Editing a nanobody against 3-isopropylmalate dehydratase

The target is the small subunit of 3-isopropylmalate dehydratase from Pseudomonadota.

Target sequence: MTPFTVHTGIAASMPAPNVDTDVIMPKQFLKRIDRAGLAEGAFHDLRQDPGFVLNREPWSDASILICGENFGCGSSREYAVWGLMQWGIRVIVAPSIAGIFFGNCEKNGLLAITLPPDDVAALATLAADPATVEFEVDLPAQAIRHARGETSFDIPQARKTLLMEGKDHVARTLEHENDIAAYEAARLQPAPRLSSRIA

Starting nanobody, numbered sequentially along the chain: EVQLVESGGGLVQAGGSLRLSCAASGRTFIIVMMGWFRQAPGKERTFVARIKWAGGSTYYADSVKGRFTISRDNAKNTVYLQMNSLKPEDTAIYYCAALVWGSTGRTFDYWGQGTQVTVSS

This is the structural model for those sequences.
Amino acid sequence: MTPFTVHTGIAASMPAPNVDTDVIMPKQFLKRIDRAGLAEGAFHDLRQDPGFVLNREPWSDASILICGENFGCGSSREYAVWGLMQWGIRVIVAPSIAGIFFGNCEKNGLLAITLPPDDVAALATLAADPATVEFEVDLPAQAIRHARGETSFDIPQARKTLLMEGKDHVARTLEHENDIAAYEAARLQPAPRLSSRIA
Amino acid sequence: EVQLVESGGGLVQAGGSLRLSCAASGRTFIIVMMGWFRQAPGKERTFVARIKWAGGSTYYADSVKGRFTISRDNAKNTVYLQMNSLKPEDTAIYYCAALVWGSTGRTFDYWGQGTQVTVSS
């Protein structure tokens, strides 16, 4: 799995409670475990509504979801996590996350964060405004940075270490060197960033 | 571990059309977005268009909106740029780029070698 350190991205608000694994990855897509099937399946039924947040700019490029209670409930589906990954989701923040789904996120290197409901509501308000959609999630510091400052989060140290390492110690060291080289090469290119995109 | 190869560039008269292709190979499962950038002689590389792999939403630079269309074939791990109503200002090296899951989110992670497009007046 890919190590997590710091991620900067667009946050999208999905405040509805009880978004289950059928909503995230409908059963008809479970027979297509290739890239095309997983990509098509992610939020398939919600995406049919032009008003769905991920259909609108800038949230079509979101990599951070600010969710309602009991996110990922229903039947256990690791493919739902894989569908979110194919969509580009790196971080999920919710008041509560269903336990099996939470474990599947951790196993795949997708950061799942629980926060008090009032903190989640404040982040959702920021994510709903195009001017304040960019968040920086810093796992070493246990902080979400945004236009209003910083929101701290708790995470057990063993879980934090697992996400930051991604693999065993030797493999992680070799990948870290490669990741630094790739990051430095990308940083030296002209940076034609678009505020509504990852660039 | 992702390789991108562009093709389809060439010389074309103003008002004409070209179709660029970019084939991705290697660890393509981790690609979440692909796009096109261009670099005119003596200028900075600039954004042209991108397509999100899941959902297929597109976004275009204002200078090409209405003339260029980005599309994808997920089964072939390929994106296309259909360029219509070409102008001399569109002359540039066109680069394919990919963003992968697990990046820091600051810029595209992988780039192709580029393909030359020349539009004569």
């Amino acid at each position: 799995m890919t190590p997590f350190t710091v991620h900067t991205g667009i946050a999208a608000s999905m405040p509805a409670p009880n978004v289950d694994t059928d909503v995230i990855m409908p059963k008809q897509f479970l027979k297509r475990i290739d890239r095309a099937g997983l990509a098509e399946g992610a939020f398939h039924d919600l995406r049919q509504d032009p008003g769905f947040v991920l259909n609108r700019e800038p949230w079509s490029d979101a990599s951070i979801l600010i969710c309602g209670e009991n996110f990922g409930c229903g039947s256990s589906r690791e493919y739902a996590v894989w569908g979110l990954m194919q969509w580009g989701i790196r971080v999920i923040v919710a008041p509560s996350i269903a336990g099996i789904f939470f474990g599947n996120c951790e196993k795949n290197g997708l950061l799942a964060i629980t926060l008090p409901p009032d903190d989640v509501a404040a982040l959702a308000t920021l994510a709903a405004d195009p001017a304040t959609v960019e968040f920086e999630v810093d796992l070493p510091a246990q902080a979400i940075r945004h236009a209003r400052g910083e929101t701290s989060f708790d995470i057990p140290q063993a879980r934090k270490t697992l996400l930051m390492e991604g693999k065993d110690h030797v493999a992680r060291t070799l990948e870290h060197e490669n990741d630094i080289a790739a990051y430095e090469a990308a940083r030296l290119q002209p940076a034609p960033r678009l505020s509504s995109r990852i660039a | 571990e992702v390789q991108l190869v562009e093709s389809g560039g060439g010389l074309v008269q103003a008002g004409g059309s070209l179709r660029l292709s970019c084939a991705a190979s290697g660890r393509t499962f981790i690609i979440v977005m692909m796009g096109w950038f261009r670099q005119a002689p003596g200028k900075e590389r600039t954004f042209v268009a991108r397509i999100k792999w899941a959902g297929g939403s597109t976004y275009y630079a204002d200078s090409v909106k209405g003339r260029f269309t980005i599309s994808r074939d997920n089964a072939k791990n390929t994106v296309y740029l259909q360029m219509n109503s070409l102008k001399p200002e569109d002359t540039a090296i066109y680069y394919c780029a990919a963003l992968v899951w697990g990046s820091t989110g600051r810029t595209f992670d992988y780039w192709g070698q580029g393909t030359q497009v020349t539009v004569s007046s």

All structures here are generated by computer, and the effects on binding are predicted from them rather than measured.

What happens if the binder's CDR2 takes two edits, lysine 52 to proline and tyrosine 59 to glycine? The modelled interface deteriorates sharply, so the starting design remains the baseline. Lys52 had rested against target Trp87 and hydrogen-bonded to its backbone, while Tyr59 only grazed the target. The variant has no reliable pose. Proline cannot donate that bond, and both edits could distort the loop.

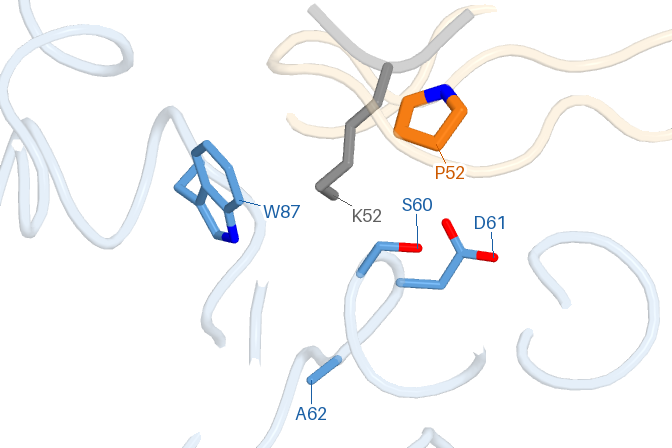
Lysine 52 to proline near target Ser60, Asp61 and Trp87, with the old side chain gray, the new one orange and the target blue. The close-ups each come from a single predicted structure, whose polar contacts are dashed; a bond that most other predictions lack is treated as absent in the text.

How does CDR3 respond to arginine 106 to glycine, threonine 107 to leucine and phenylalanine 108 to tyrosine? This design ranks worse and is dropped. In the baseline, binder Phe108 leans on target Ile198, Arg106 makes only glancing contact, and Thr107 has no consistent partner. A new hydroxyl or a looser backbone might disturb this edge, but the variant's placement is too uncertain to tell.

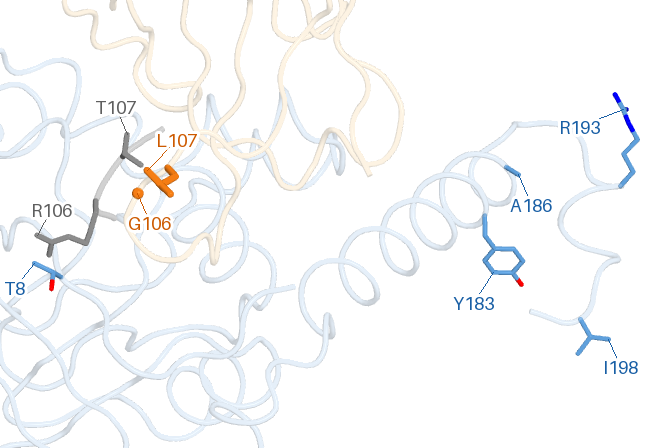
Arginine 106 to glycine and threonine 107 to leucine, with target Thr8, Arg193 and Ile198.

What about tryptophan 53 to tyrosine in CDR2, with tryptophan 101 to phenylalanine in CDR3? Computed binding goes down steeply. Binder Trp53 had lain against target Arg35, while Trp101 covered a patch including target Met85, Gly88 and Arg90 and hydrogen-bonded to the Ile89 backbone. No convincing pose emerges, perhaps because the smaller rings bury less surface.

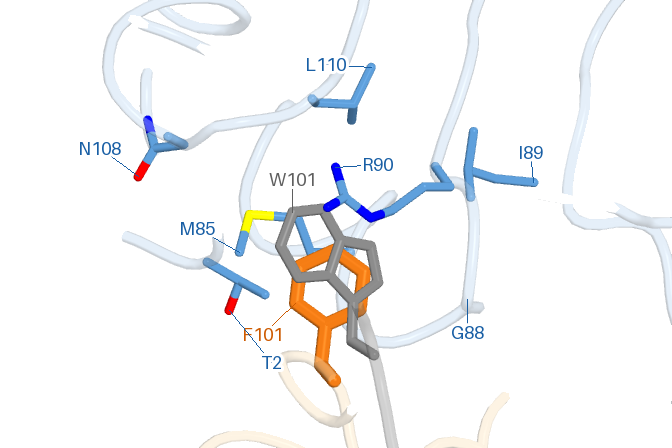
Tryptophan 101 to phenylalanine, overlaid on the baseline pose near target Met85, Ile89 and Arg90.

Where do threonine 58 to glutamate, tryptophan 101 to isoleucine and serine 103 to glutamine lead? They give a much poorer predicted binder, with no settled position. Isoleucine lacks the flat ring that covered the target's Met85 patch, and glutamate brings negative charge near target Glu57, which binder Thr58 had brushed. Either could hurt. Binder Ser103 bonded to target His7 through its backbone, which glutamine could in principle also do.

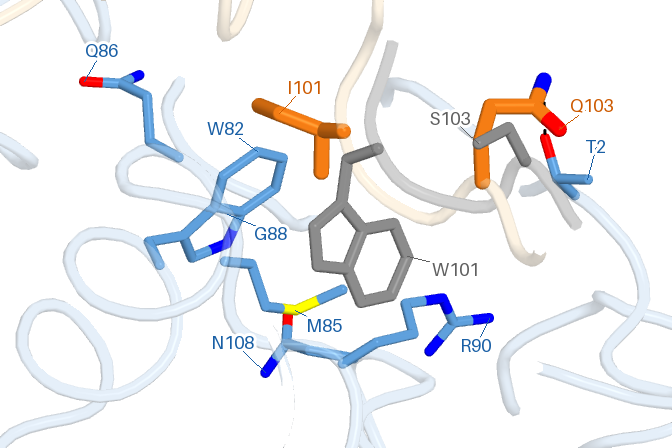
Tryptophan 101 to isoleucine and serine 103 to glutamine, with target Met85, Gly88 and Arg90.

What if tryptophan 101 to phenylalanine is paired with arginine 106 to glycine? The modelled interaction gets much weaker, and its geometry is unclear. Phenylalanine cannot make tryptophan's hydrogen bond to target Ile89, and glycine may make CDR3 more flexible. Their separate effects cannot be read from this pair.

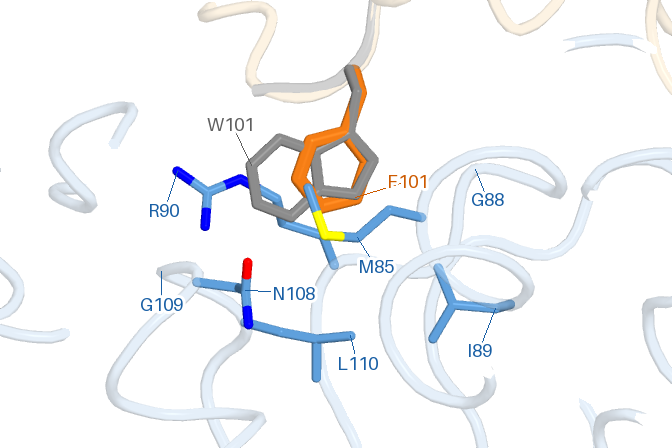
Tryptophan 101 to phenylalanine, placed on the baseline pose beside target Gly88, Ile89 and Leu110.

How do phenylalanine 29 to glycine in CDR1 and threonine 107 to isoleucine in CDR3 fare? The design ranks far worse and cannot be placed with confidence. Binder Phe29 had pressed against target Gln86 and bonded to it through the backbone. Since Thr107 had no regular contact, losing the ring and loosening CDR1 is the likelier cause.

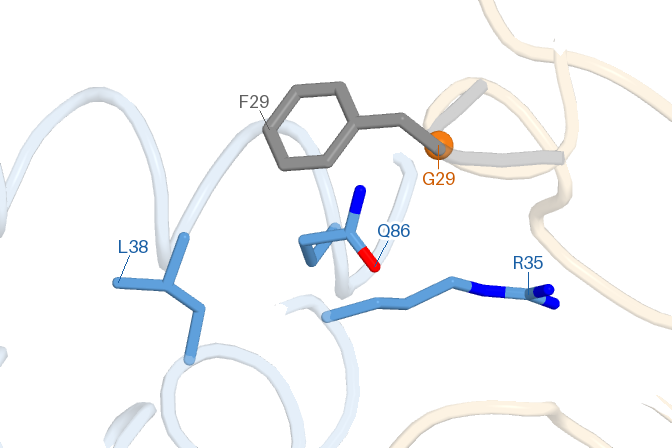
Phenylalanine 29 to glycine, superimposed on the baseline pose with target Arg35, Leu38 and Gln86.

What follows from isoleucine 31 to glutamate in CDR1 and arginine 106 to tryptophan? Computed binding falls a long way, leaving no dependable pose. Binder Ile31 had used its backbone to bond to target Arg35, and Arg106 only skimmed target Thr8 and Ile198. Those contacts do not explain the loss, although a rigid indole may be hard to accommodate.

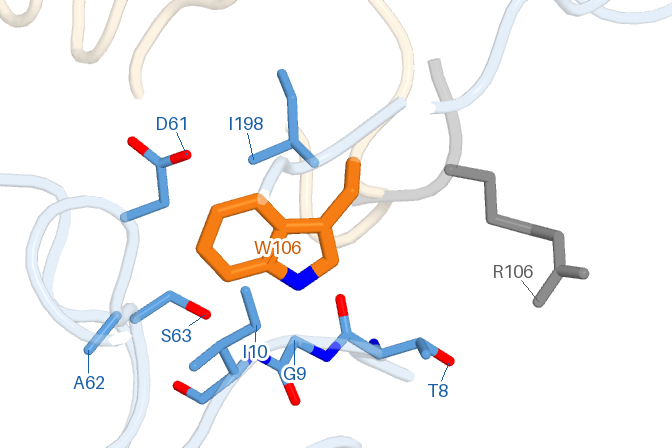
Arginine 106 to tryptophan, laid onto the baseline pose near target Thr8, Ile10 and Asp61.

What is the effect of lysine 52 to valine, glycine 55 to phenylalanine and tryptophan 101 to glutamine? The modelled interface deteriorates greatly, with no clear arrangement. Valine cannot reproduce lysine's bond to target Trp87, and glutamine offers the target's Met85 patch no aromatic face. Phenylalanine may also crowd CDR2 where Gly55 approached target Arg47 and Trp87.

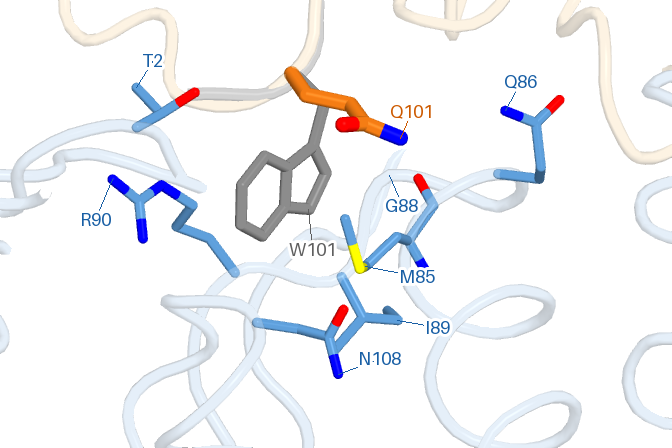
Tryptophan 101 to glutamine, overlaid on the baseline pose with target Met85, Gly88 and Arg90.

How does the binder take phenylalanine 29 to tyrosine with glycine 55 to proline? It ranks far worse, so the starting sequence is still the baseline. Tyrosine adds a hydroxyl to the ring that met target Gln86, and proline restricts the CDR2 backbone near target Trp87. Without a trustworthy pose, either remains a possible cause.

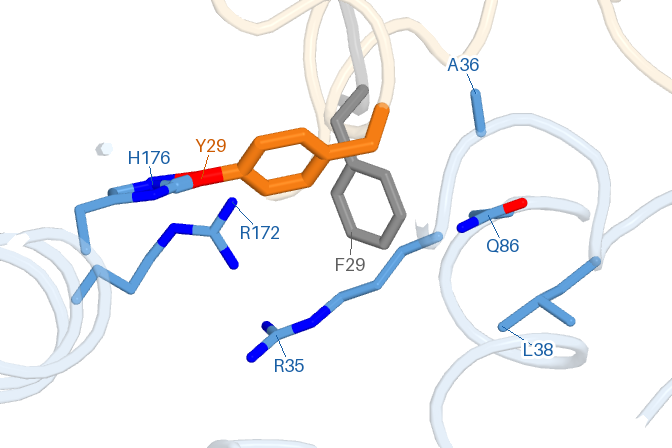
Phenylalanine 29 to tyrosine, with target Arg35, Gln86 and Arg172.

What do leucine 99 to arginine and threonine 104 to arginine do in CDR3? The modelled interface improves, and this design becomes the baseline. Binder Leu99 had no stable partner, whereas Arg99 forms a salt bridge with target Asp61. Arg104 keeps threonine's backbone-to-backbone bond with target Thr8. The nanobody also moves, settling its Arg106 onto target Gly9 and Ile10 while its Arg50 loses a bridge to Asp61. Added positive charge plausibly suits this acidic area, though neither edit is tested alone.

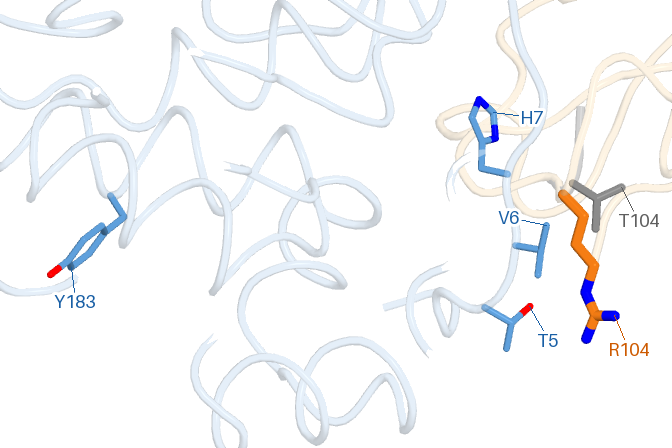
Threonine 104 to arginine, with target Thr5, Val6 and His7.

From this baseline, what comes of glycine 55 to tyrosine, glycine 105 to glutamate and arginine 106 to leucine? The modelled interaction becomes far weaker, and the pose uncertain. Binder Arg106 had been forming salt bridges with target Asp61 and Glu134, which leucine cannot do. Glutamate may be repelled by the same acids, and tyrosine adds bulk where glycine lightly met target Trp87.

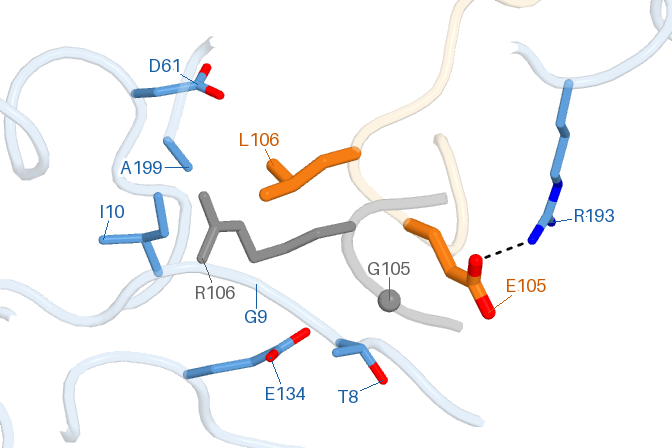
Arginine 106 to leucine and glycine 105 to glutamate, with target Ile10, Asp61 and Glu134.

How does tryptophan 101 to phenylalanine fare alongside glycine 105 to serine? The result is a poorer predicted binder and is not kept. Binder Phe101 still meets target Met85 and Arg90, but gives up Gly88, Gly109, Leu110 and the bond to Ile89. Where glycine hardly made contact, Ser105 nestles against target Gly9 and Ile10, hydrogen-bonding to Ser63 and the backbones of Ile10 and Asp61. Elsewhere, contacts are traded: binder Arg50 gains a bond to target Ser60, for example, while binder Phe29 loses its bond to Gln86. The losses apparently outweigh the gains.

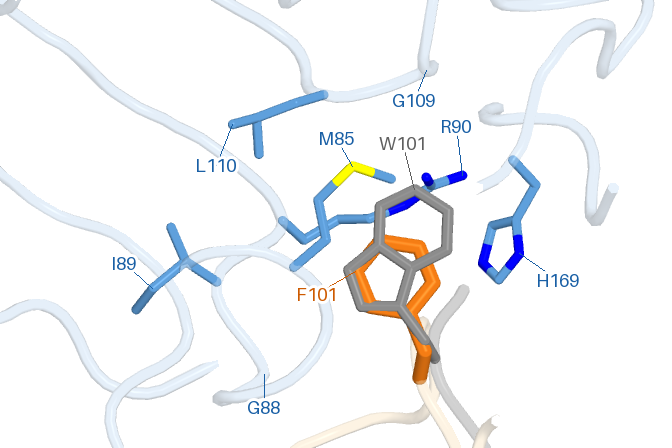
Tryptophan 101 to phenylalanine, with target Met85, Arg90 and Leu110.

What if methionine 33 to alanine in CDR1 joins tryptophan 101 to phenylalanine and glycine 105 to serine? Computed binding goes up, and all three edits enter the baseline. Binder Met33 had only brushed target Asp61, and Ala33 has no lasting contact. In a shifted pose, Phe101 covers target Met1, Met85, Gly88 and Arg90, and Ser105 makes the same bonds as in the previous design. Binder Arg50 regains its bridge to Asp61, although Lys52 no longer rests on target Trp87. Only the alanine separates this design from the previous one, so it makes the difference in this setting, perhaps by leaving its neighbours room to settle.

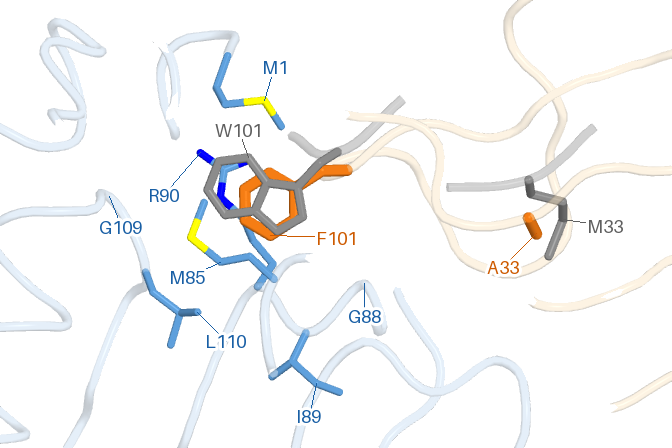
Tryptophan 101 to phenylalanine and methionine 33 to alanine, with target Met1, Met85, Gly88 and Arg90.

What results from isoleucine 30 to serine, alanine 54 to serine and arginine 106 to glycine? The design ranks far worse and finds no secure pose. Binder Arg106 had stretched across target Ile10 and Pro58 and paired with Glu57 and Asp61, so its removal is a likely cause. Serine also adds polarity where binder Ala54 fitted against target Ala39, Gln86 and Trp87. Binder Ile30 had little contact to lose.

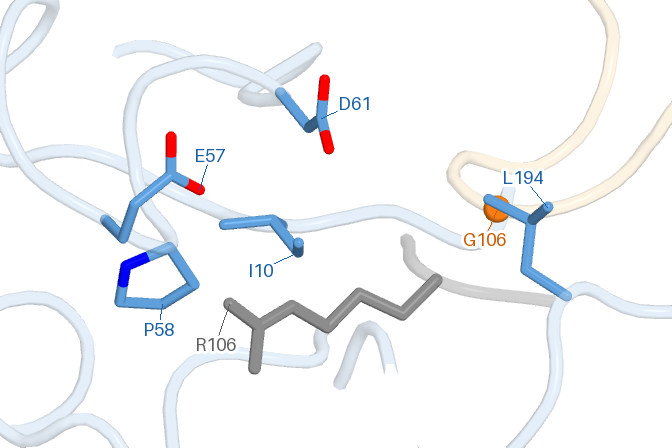
Arginine 106 to glycine, with target Ile10, Glu57, Pro58 and Asp61.

How do phenylalanine 29 to tyrosine, tyrosine 59 to arginine and arginine 104 to lysine play out? The modelled interface deteriorates severely, and the baseline stands. Binder Phe29 had lain on the target helix bearing Ala171, Leu174 and Glu175, but in the altered pose Tyr29 holds no contact. Lys104 stays against target Thr8 without arginine's bridge to Glu134, and binder Arg27 loses its bridge to target Glu175. New salt bridges from Arg59 to target Glu57 and Asp61, replacing tyrosine's contact with Glu57, seem unable to compensate.

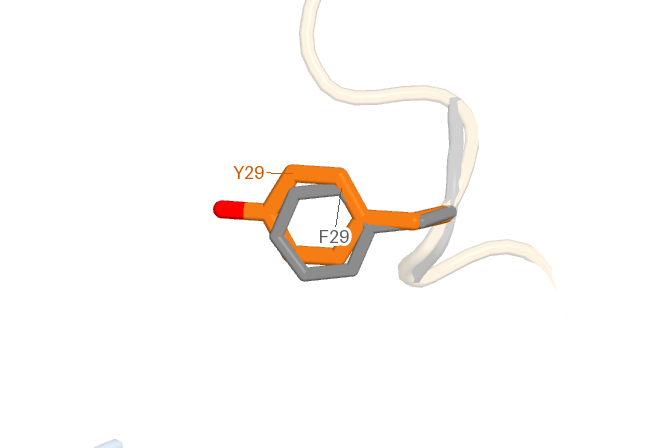
Phenylalanine 29 to tyrosine, with the old binder laid onto the new pose and no target residue near enough to draw.

The best design overall carries methionine 33 to alanine, leucine 99 to arginine, tryptophan 101 to phenylalanine, threonine 104 to arginine and glycine 105 to serine. It ranks far better than the start, and its interface is predicted with moderate confidence.

Final sequence: EVQLVESGGGLVQAGGSLRLSCAASGRTFIIVAMGWFRQAPGKERTFVARIKWAGGSTYYADSVKGRFTISRDNAKNTVYLQMNSLKPEDTAIYYCAARVFGSRSRTFDYWGQGTQVTVSS

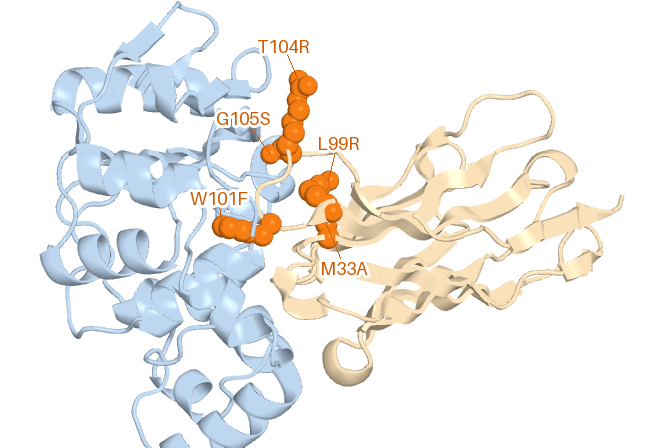
The final complex, with the target pale blue, the binder pale orange and side chains that differ from the start as orange spheres.

What does this target want from a binder? The predictions favor arginines facing its acids: binder Arg50, Arg99 and Arg106 around target Glu57 and Asp61, and binder Arg104 at target Glu134. They also favor an aromatic ring at binder position 101, over target Met85, Gly88 and Arg90. Phenylalanine there comes out ahead only in the design that also has a small Ala33 and a hydrogen-bonding Ser105.

Elsewhere, the preferred model keeps binder Phe29 on the target's Leu174 helix, Lys52 and a compact Ala54 at target Trp87, and Trp53 and the CDR1 backbone at target Arg35. The predictions disfavor designs that replace binder Phe29, Lys52, Gly55 or Arg106, or remove the ring at position 101, though each of these warnings rests on edits made in combination.